The starting design is a 118-residue nanobody (VHH) that sits against an acidic, largely helical face of a bacterial YdhG-like domain-containing protein. All structures and binding outcomes here are predictions from modeled complexes, not measurements.

Target sequence: MNQSNFQIIFNQLRTFLKKHENELIVKTDSEATYYLDSERVFQKNNKPYFFGSVSIKKNYVSYYLMPVYVFPELLDHISPELKKRMQGKSCFNFKTNDEELFEELGELTDQSFERFKKEGMI

Starting design: EVQLVESGGGLVQPGGSLTLSCAASGFKFRNHAMAWYRQAPGKKRELVAAITSGGSTEYMDSVKGRFTISRDNAKNSVYLQMNSLRAEDTAVYYCAREGRLTPKVKSWGQGTLVTVSS

Structure prediction before any mutation:
């Protein structure tokens, strides 16, 4: 995979996170990483809730979505294809452009955002 | 590229019947709910009928008993059988694809005109 392909994937996936930036805190915004925290913090240690990030890695583009770790039921209806891209409990890795799969991830991101809002974590 | 191509519209007399078809391509058709919407001149586009990936159906009240939505996953097609047509059914009818995870329309066809007139 070449770097221009990963940049195309990154730019597409970044839009799903950027859509919600006005209600979140942009911690990193570079050519290779986009990282969002909530304005809300854990009461115990005053650290912000992480929402999600996308980063270009050596072998793939990684998309982290913390709400699916916190509320795993958000994953109950995702496609087998999207599930196969998961590594761990909150990360999706991509090597190739797949517009239908990315559309689904965007939907999951919107559901994740609304769930964090409902639970007071945004 | 997602494409939805409607056909089957035309001029029909009140009490008549018409079958609309929508040929879909560019996505995994069986995984998506599909719907028919309509828009009469000067009116908002409104949901007419919807069908889930599993085949469950929903209809607006004014078309229940007269219209039937169906799908054929082997042909990547969704249909609207319209019976007992009335003048108020006159509209442009649009095929719609809903998202994989959400009941939001993600794609529209260009529409097919149905005119019910004497």
């Amino acid at each position: 995979m070449n770097q221009s392909n990963f940049q195309i994937i990154f730019n597409q996936l970044r839009t799903f996170l950027k859509k919600h930036e006005n209600e979140l805190i942009v911690k990193t915004d570079s050519e290779a990483t986009y990282y969002l925290d909530s304005e809300r913090v854990f009461q115990k240690n005053n650290k912000p809730y992480f929402f999600g990030s996308v980063s270009i890695k050596k072998n793939y583009v990684s998309y982290y979505l913390m709400p699916v770790y916190v509320f795993p039921e958000l994953l109950d209806h995702i496609s087998p294809e999207l599930k196969k891209r998961m590594q761990g409990k909150s990360c999706f890795n991509f090597k190739t452009n797949d517009e239908e799969l990315f559309e689904e991830l965007g939907e999951l991101t919107d559901q994740s955002f609304e769930r964090f809002k409902k639970e007071g974590m945004i | 590229e997602v494409q939805l191509v409607e056909s089957g519209g035309g001029l029909v007399q009140p009490g008549g019947s018409l079958t609309l078809s929508c040929a879909a391509s560019g996505f995994k058709f069986r995984n998506h709910a599909m719907a028919w919407y309509r828009q009469a001149p000067g009116k908002k586009r409104e949901l007419v009928a919807a069908i889930t990936s599993g085949g469950s159906t929903e209809y607006m009240d004014s078309v229940k008993g007269r219209f039937t939505i169906s799908r054929d996953n082997a042909k990547n097609s969704v249909y609207l059988q319209m019976n007992s047509l009335r003048a108020e059914d006159t509209a442009v009818y649009y095929c719609a694809r809903e998202g994989r995870l959400t009941p939001k329309v993600k794609s529209w066809g260009q529409g097919t005109l149905v005119t019910v007139s004497s």

Numbering is sequential along each chain and follows no antibody scheme. In the binder's CDR1 loop, Lys28 forms a salt bridge with target Glu81, while its backbone and His32 hydrogen bond to target Glu100. In CDR3, Arg97 pairs with target Glu103, and Arg100 lies along target Ser79 and Glu104. Binder Leu101 nestles among target His77, Ile78, Glu104, Glu107 and Leu108. Binder Thr102 rests on target Gln111, and binder Lys106 on target Glu103 and Glu107. Each mutant is compared with its parent, the best design so far.

## Mutant 1

Phe27 to Trp with Leu101 to Met is predicted to bind far worse than the parent. Binder Phe27 only grazes target Glu100, whereas Leu101 is closely surrounded by target residues. The mutant cannot be placed reliably, and either the bulkier ring or the more flexible methionine could be responsible.

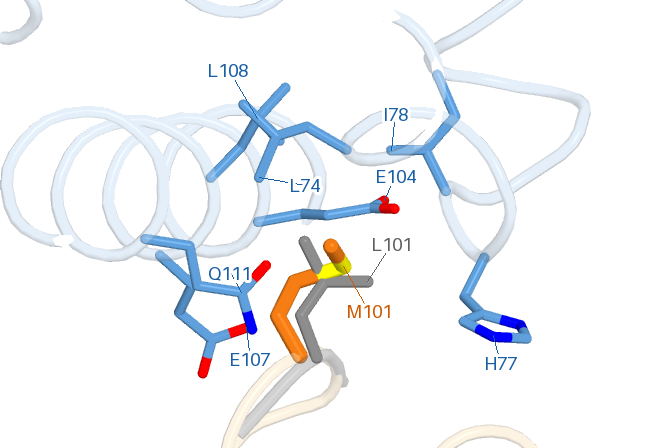
Leu101 to Met, with the old side chain in gray, the new one in orange and target residues, including His77, Ile78 and Leu108, in blue. Each close-up shows one of several predicted models, with close polar atoms joined by dashes; a bond that most other predictions lack is treated as absent in the text.

## Mutant 2

The variant with Thr102 to Ser and Lys106 to Tyr is a weaker predicted binder than the parent. Ser102 trades packing against target Gln111 for a backbone hydrogen bond to Glu107, while Tyr106 lies on target Glu103 and Glu107 as the lysine does. Binder Lys104 gains a salt bridge with target Asp110 but approaches the like charge of target Lys19. That repulsion or the lost packing may explain the decline.

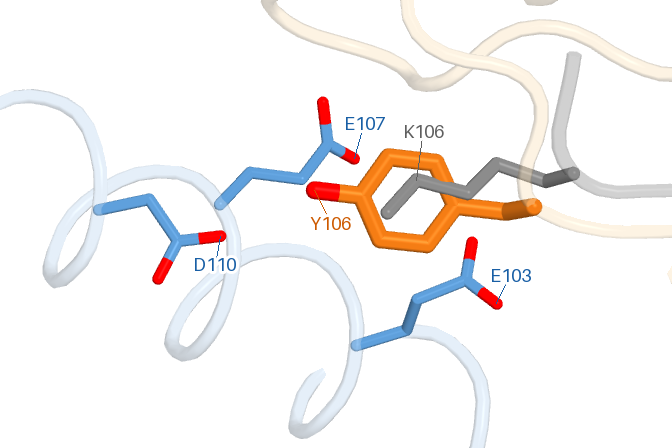
Lys106 to Tyr beside target Glu103, Glu107 and Asp110.

## Mutant 3

After Leu101 to Val, the predicted affinity is far lower than the parent's. The leucine reaches target Ile78 and Leu108, and its backbone hydrogen bonds to target Glu107 and Gln111. No dependable complex emerges with valine. Shorter and branched closer to the backbone, it probably cannot fill this hydrophobic patch.

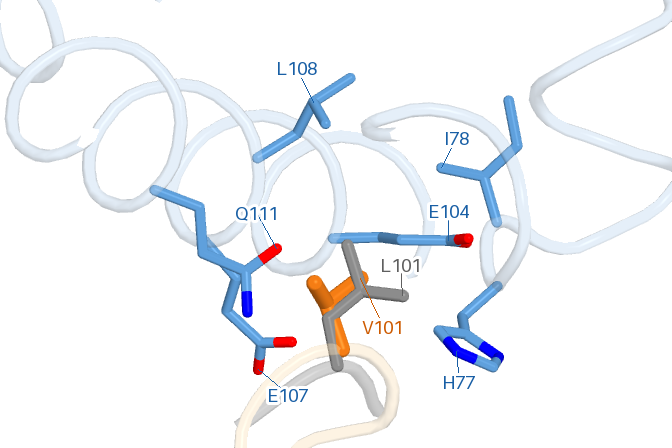
Leu101 to Val among target His77, Ile78 and Leu108.

## Mutant 4

Leu101 to Lys is expected to weaken binding greatly, and the model finds no convincing placement. A positive charge might seem suited to target Glu104 and Glu107, but the leucine also covers the target's nonpolar Ile78 and Leu108, where burying a charge is likely costly.

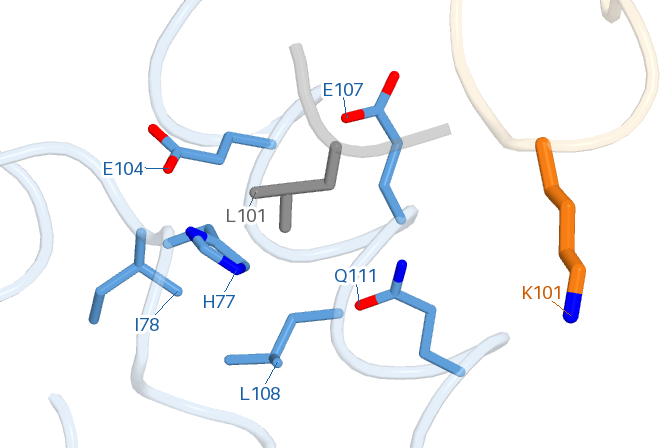
Leu101 to Lys, laid onto the parent's pose, with target Ile78, Glu104, Glu107 and Leu108.

## Mutant 5

Gly99 to Asn with Arg100 to Gln ranks far below the parent in predicted binding. In the parent, Gly99 brushes target Glu107, and Arg100 hydrogen bonds to the backbone of target His77. The mutant has no well-defined binding mode. It loses a positive charge near an acidic surface and a glycine that may let CDR3 turn, and these effects cannot be separated.

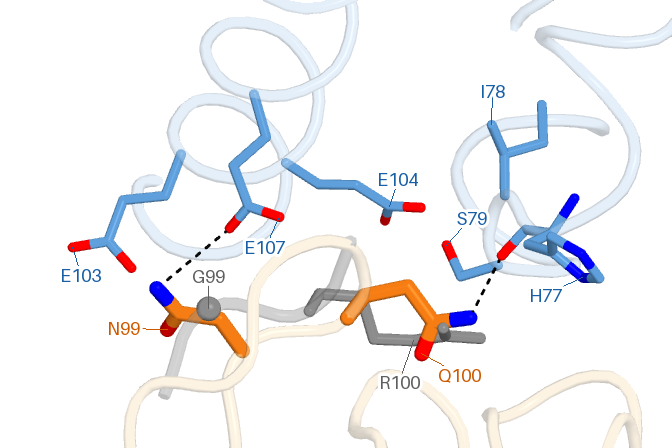
Gly99 to Asn and Arg100 to Gln near target His77, Ser79, Glu104 and Glu107.

## Mutant 6

The variant with Lys28 to Glu and Arg100 to Asn is modeled as a much weaker binder than the parent, with no trustworthy pose. An acid replaces the lysine that pairs with target Glu81, and a short amide replaces the arginine that reaches target His77. The added net negative charge plausibly suits this glutamate-rich face poorly.

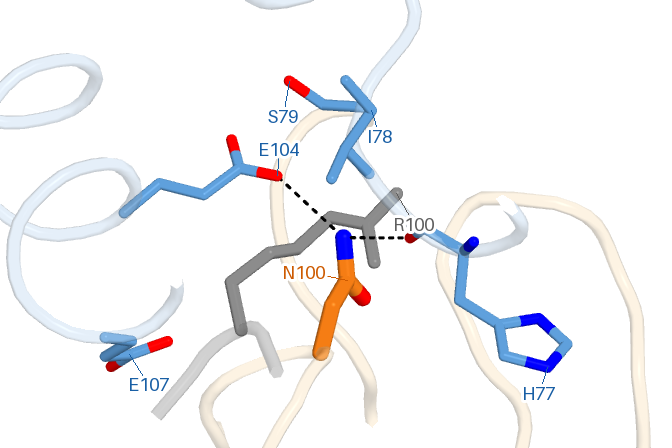
Arg100 to Asn near target His77, Ser79 and Glu104.

## Mutant 7

After Phe27 to Thr and Lys28 to Thr, the computed affinity is higher, and this mutant becomes the parent. The salt bridge to target Glu81 disappears, but both threonines hydrogen bond to target Glu100, and the backbone bond from position 28 remains. In CDR3, Arg100 shifts from packing against target Glu104 to a salt bridge with it, and Thr102 gains hydrogen bonds to target Glu107. Small hydroxyl donors appear to suit these carboxylates, although neither edit can be credited alone.

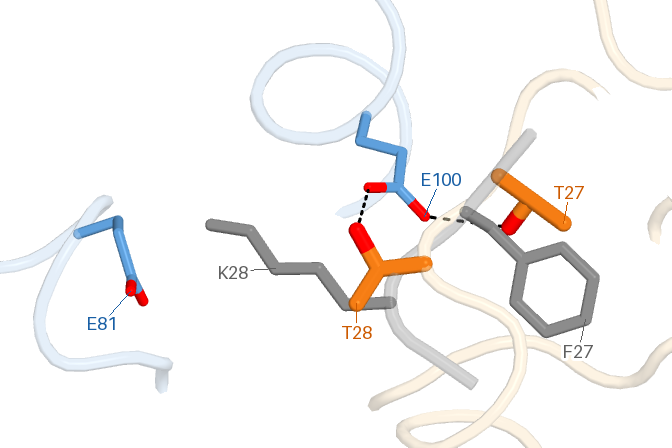
Phe27 to Thr and Lys28 to Thr beside target Glu81 and Glu100.

## Mutant 8

Arg97 to Leu with Arg100 to Thr is expected to weaken binding sharply. In the parent, these arginines form salt bridges with target Glu103 and Glu104, respectively. Neither replacement can pair with a charge in that way, which may be why the mutant's placement is uncertain, but the share due to each edit is unknown.

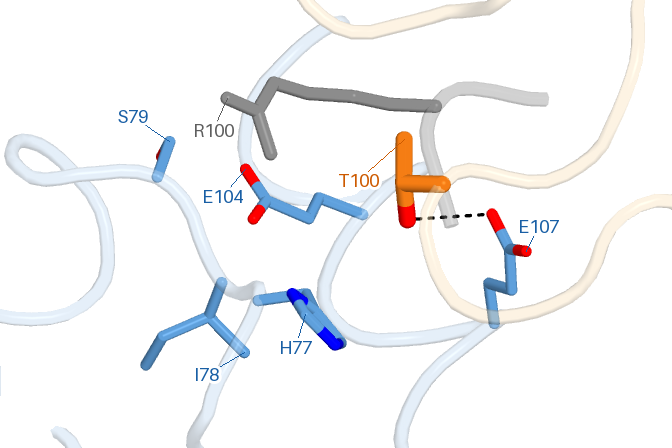
Arg100 to Thr near target His77, Ser79 and Glu104.

## Mutant 9

Arg97 to His with Thr102 to Tyr is predicted to fare far worse than the parent and yields no reliable complex. Histidine is shorter than arginine and mostly neutral, so it is unlikely to preserve the salt bridge with target Glu103. Tyrosine may also be too bulky where threonine fits against target Glu107 and Gln111.

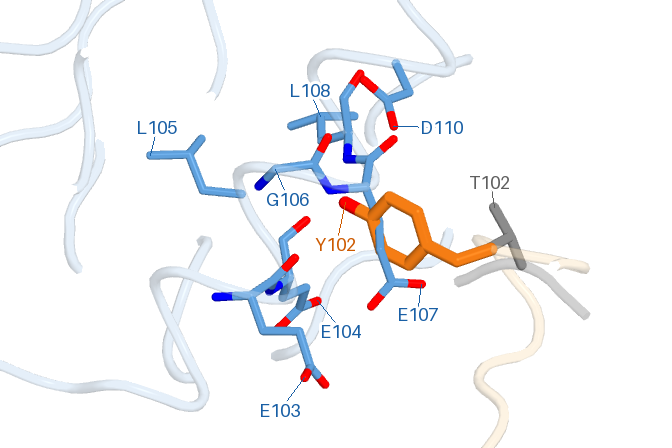
Thr102 to Tyr, laid onto the parent's pose, with target Glu103, Glu107 and Asp110.

## Mutant 10

The variant with Arg100 to Tyr and Lys106 to Ile is a far weaker predicted binder than the parent. The edits remove the arginine paired with target Glu104 and the lysine lying across target Glu103 and Glu107. Losing both charges along an acidic helix may be too costly, although without a credible pose poor fit is also possible.

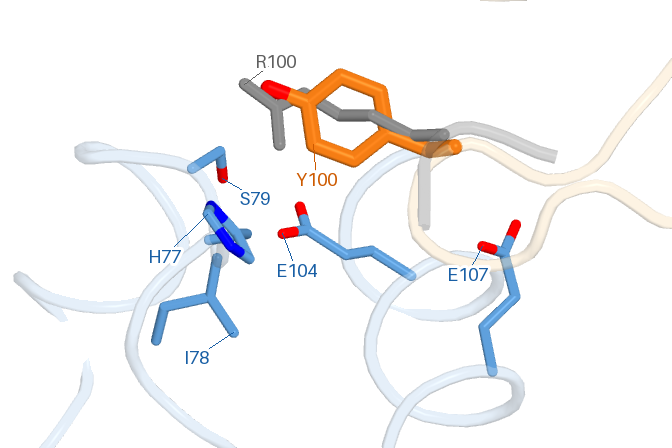
Arg100 to Tyr near target His77, Ser79 and Glu104.

## Mutant 11

After Glu98 to Arg and Arg100 to Val, the modeled affinity is higher, and both edits are carried forward. Val100 packs against target Glu104 and keeps the backbone bond to Glu107, but gives up the arginine's salt bridge and its contacts with target His77 and Ser79. Binder Val2 and Thr28 now rest on target Glu100, to which binder Thr27 bonds through its backbone instead of its side chain. Binder Thr102 loses its hydrogen bonds to target Glu107.

These contacts do not readily explain the gain. Position 98 makes no lasting target contact before or after, but its charge reversal may improve long-range attraction. Arginine at position 100 is evidently dispensable in this setting.

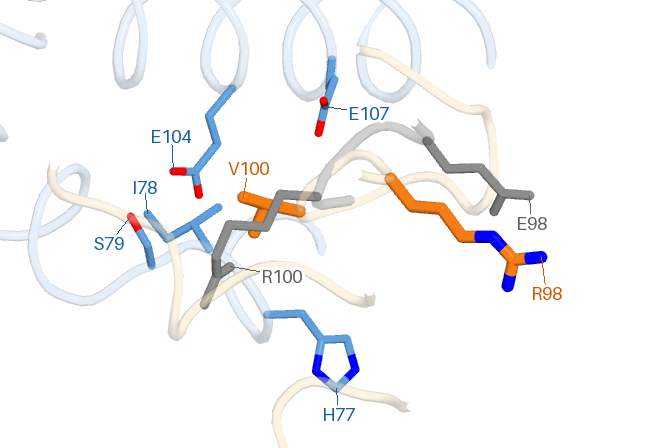
Glu98 to Arg and Arg100 to Val with target His77, Glu104 and Glu107.

## Mutant 12

Thr27 to Phe with Lys106 to Tyr is expected to strengthen binding, and the mutant becomes the parent. Tyr106 keeps the packing against target Glu103 and Glu107, with a hydrogen bond to Glu107 in place of the lysine's salt bridge. The restored Phe27 loses the backbone bond to target Glu100, and binder Val2 and Thr28 stop packing there, but binder His32 gains packing and a hydrogen bond with that glutamate. Binder Thr102 again bonds to target Glu107. Tyr106 also occurs in mutant 2, so that decline may reflect Ser102 or the different background.

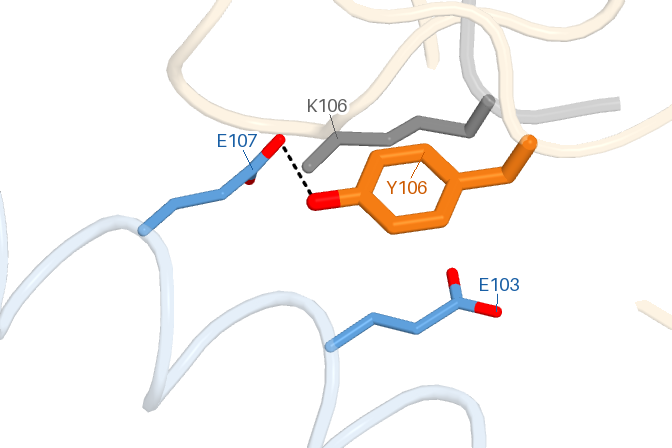
Lys106 to Tyr against target Glu103 and Glu107.

## Mutant 13

Thr102 to Lys with Tyr106 to Lys ranks below the parent in computed binding. Lys102 forms a salt bridge with target Asp110 and Lys106 forms one with target Glu107, but the hydroxyl bonds to Glu107 are lost, as is the packing of binder His32 against target Glu100. Exposed, flexible ion pairs seem a poor exchange for those contacts.

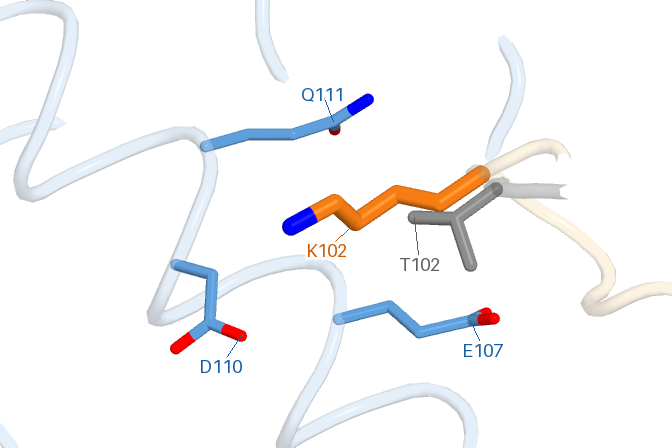
Thr102 to Lys beside target Glu107, Asp110 and Gln111.

## Mutant 14

The variant with Arg30 to Phe and Tyr106 to Pro is predicted to bind far more weakly than the parent, and its orientation is unresolved. Phenylalanine cannot keep the salt bridge that Arg30, in the parent's CDR1, makes with target Glu81. Proline lacks the aromatic ring and hydroxyl that meet target Glu103 and Glu107, and it may distort CDR3.

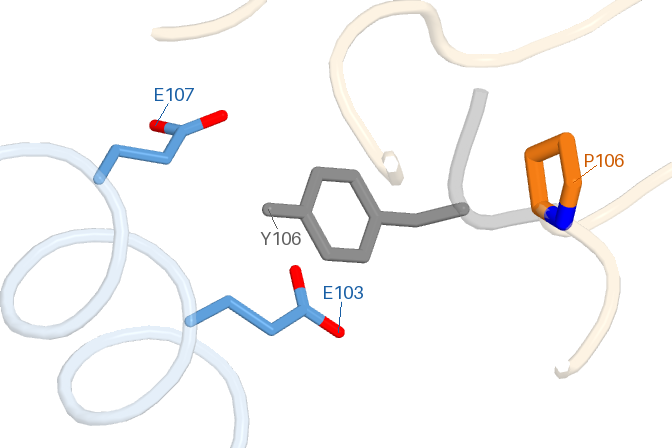
Tyr106 to Pro, laid onto the parent's pose, with target Glu103 and Glu107.

## Mutant 15

After His32 to Arg, the predicted affinity is lower than the parent's. The histidine packs against and hydrogen bonds to target Glu100, whereas the longer arginine forms a salt bridge with target Glu103. Since binder Arg97 already pairs with that residue, the new bridge probably adds less than the hold on Glu100 is worth.

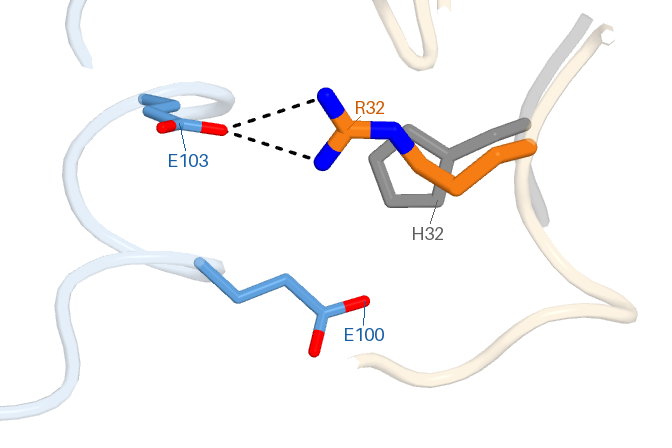
His32 to Arg with target Glu100 and Glu103.

## Mutant 16

Asn31 to Ser with Gly99 to Tyr is expected to weaken binding severely, leaving no dependable pose. In the parent, Asn31 of CDR1 rests on target Ser79 and hydrogen bonds to target Glu81, which serine may be too short to reach. Tyrosine may also crowd CDR3 where the glycine skims target Glu107.

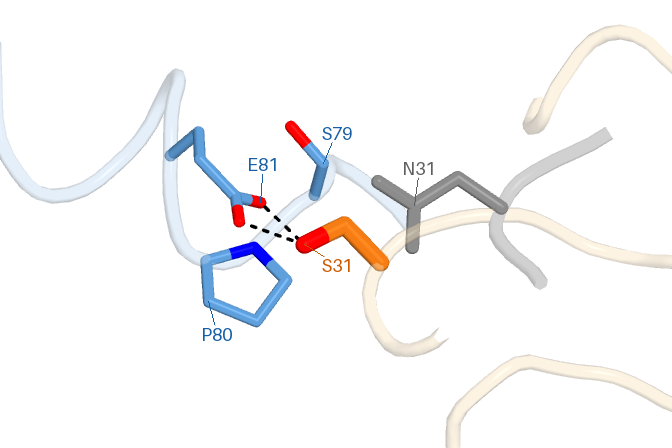
Asn31 to Ser beside target Ser79, Pro80 and Glu81.

## Mutant 17

Thr28 to His is predicted to bind better than the parent and is kept. Histidine preserves both the backbone and side-chain hydrogen bonds to target Glu100, and it adds packing against target Glu81 and Glu100. A polar ring spanning both glutamates apparently outweighs the loss of the salt bridge between binder Arg30 and target Glu81.

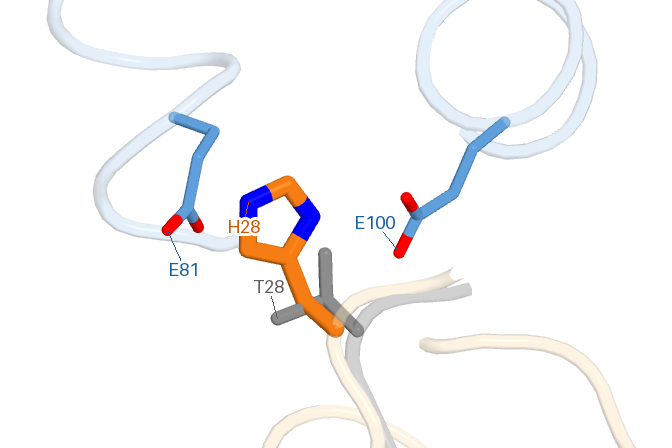
Thr28 to His with target Glu81 and Glu100.

## The resulting interface

Mutant 17 is the best design overall, with a confidently modeled interface and far better predicted binding than the start. Its net edits are Lys28 to His, Glu98 to Arg, Arg100 to Val and Lys106 to Tyr.

Final design: EVQLVESGGGLVQPGGSLTLSCAASGFHFRNHAMAWYRQAPGKKRELVAAITSGGSTEYMDSVKGRFTISRDNAKNSVYLQMNSLRAEDTAVYYCARRGVLTPKVYSWGQGTLVTVSS

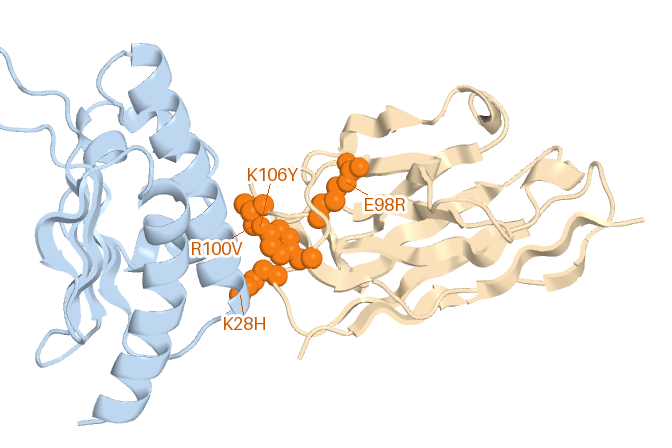
The final complex, with the target in pale blue, the binder in pale orange and side chains that differ from the start as orange spheres.

The predictions favor a hydrophobic anchor flanked by well-placed hydrogen bond donors. Single edits give the firmest evidence: leucine at binder position 101 against target Ile78 and Leu108, and histidines at binder positions 28 and 32 around target Glu100. Paired edits more tentatively support binder Asn31 for target Glu81, Arg97 for target Glu103, and the hydroxyls of Thr102 and Tyr106 for target Glu107. They also favor keeping binder Gly99, and accept valine at position 100 alongside Arg98.

The predictions disfavor a shorter or charged residue at binder position 101, arginine at 32, and edit pairs that reduce the binder's positive charge. Even on this acidic face, however, they do not favor new salt bridges that displace packing and hydrogen bonds at target Glu100 and Glu107.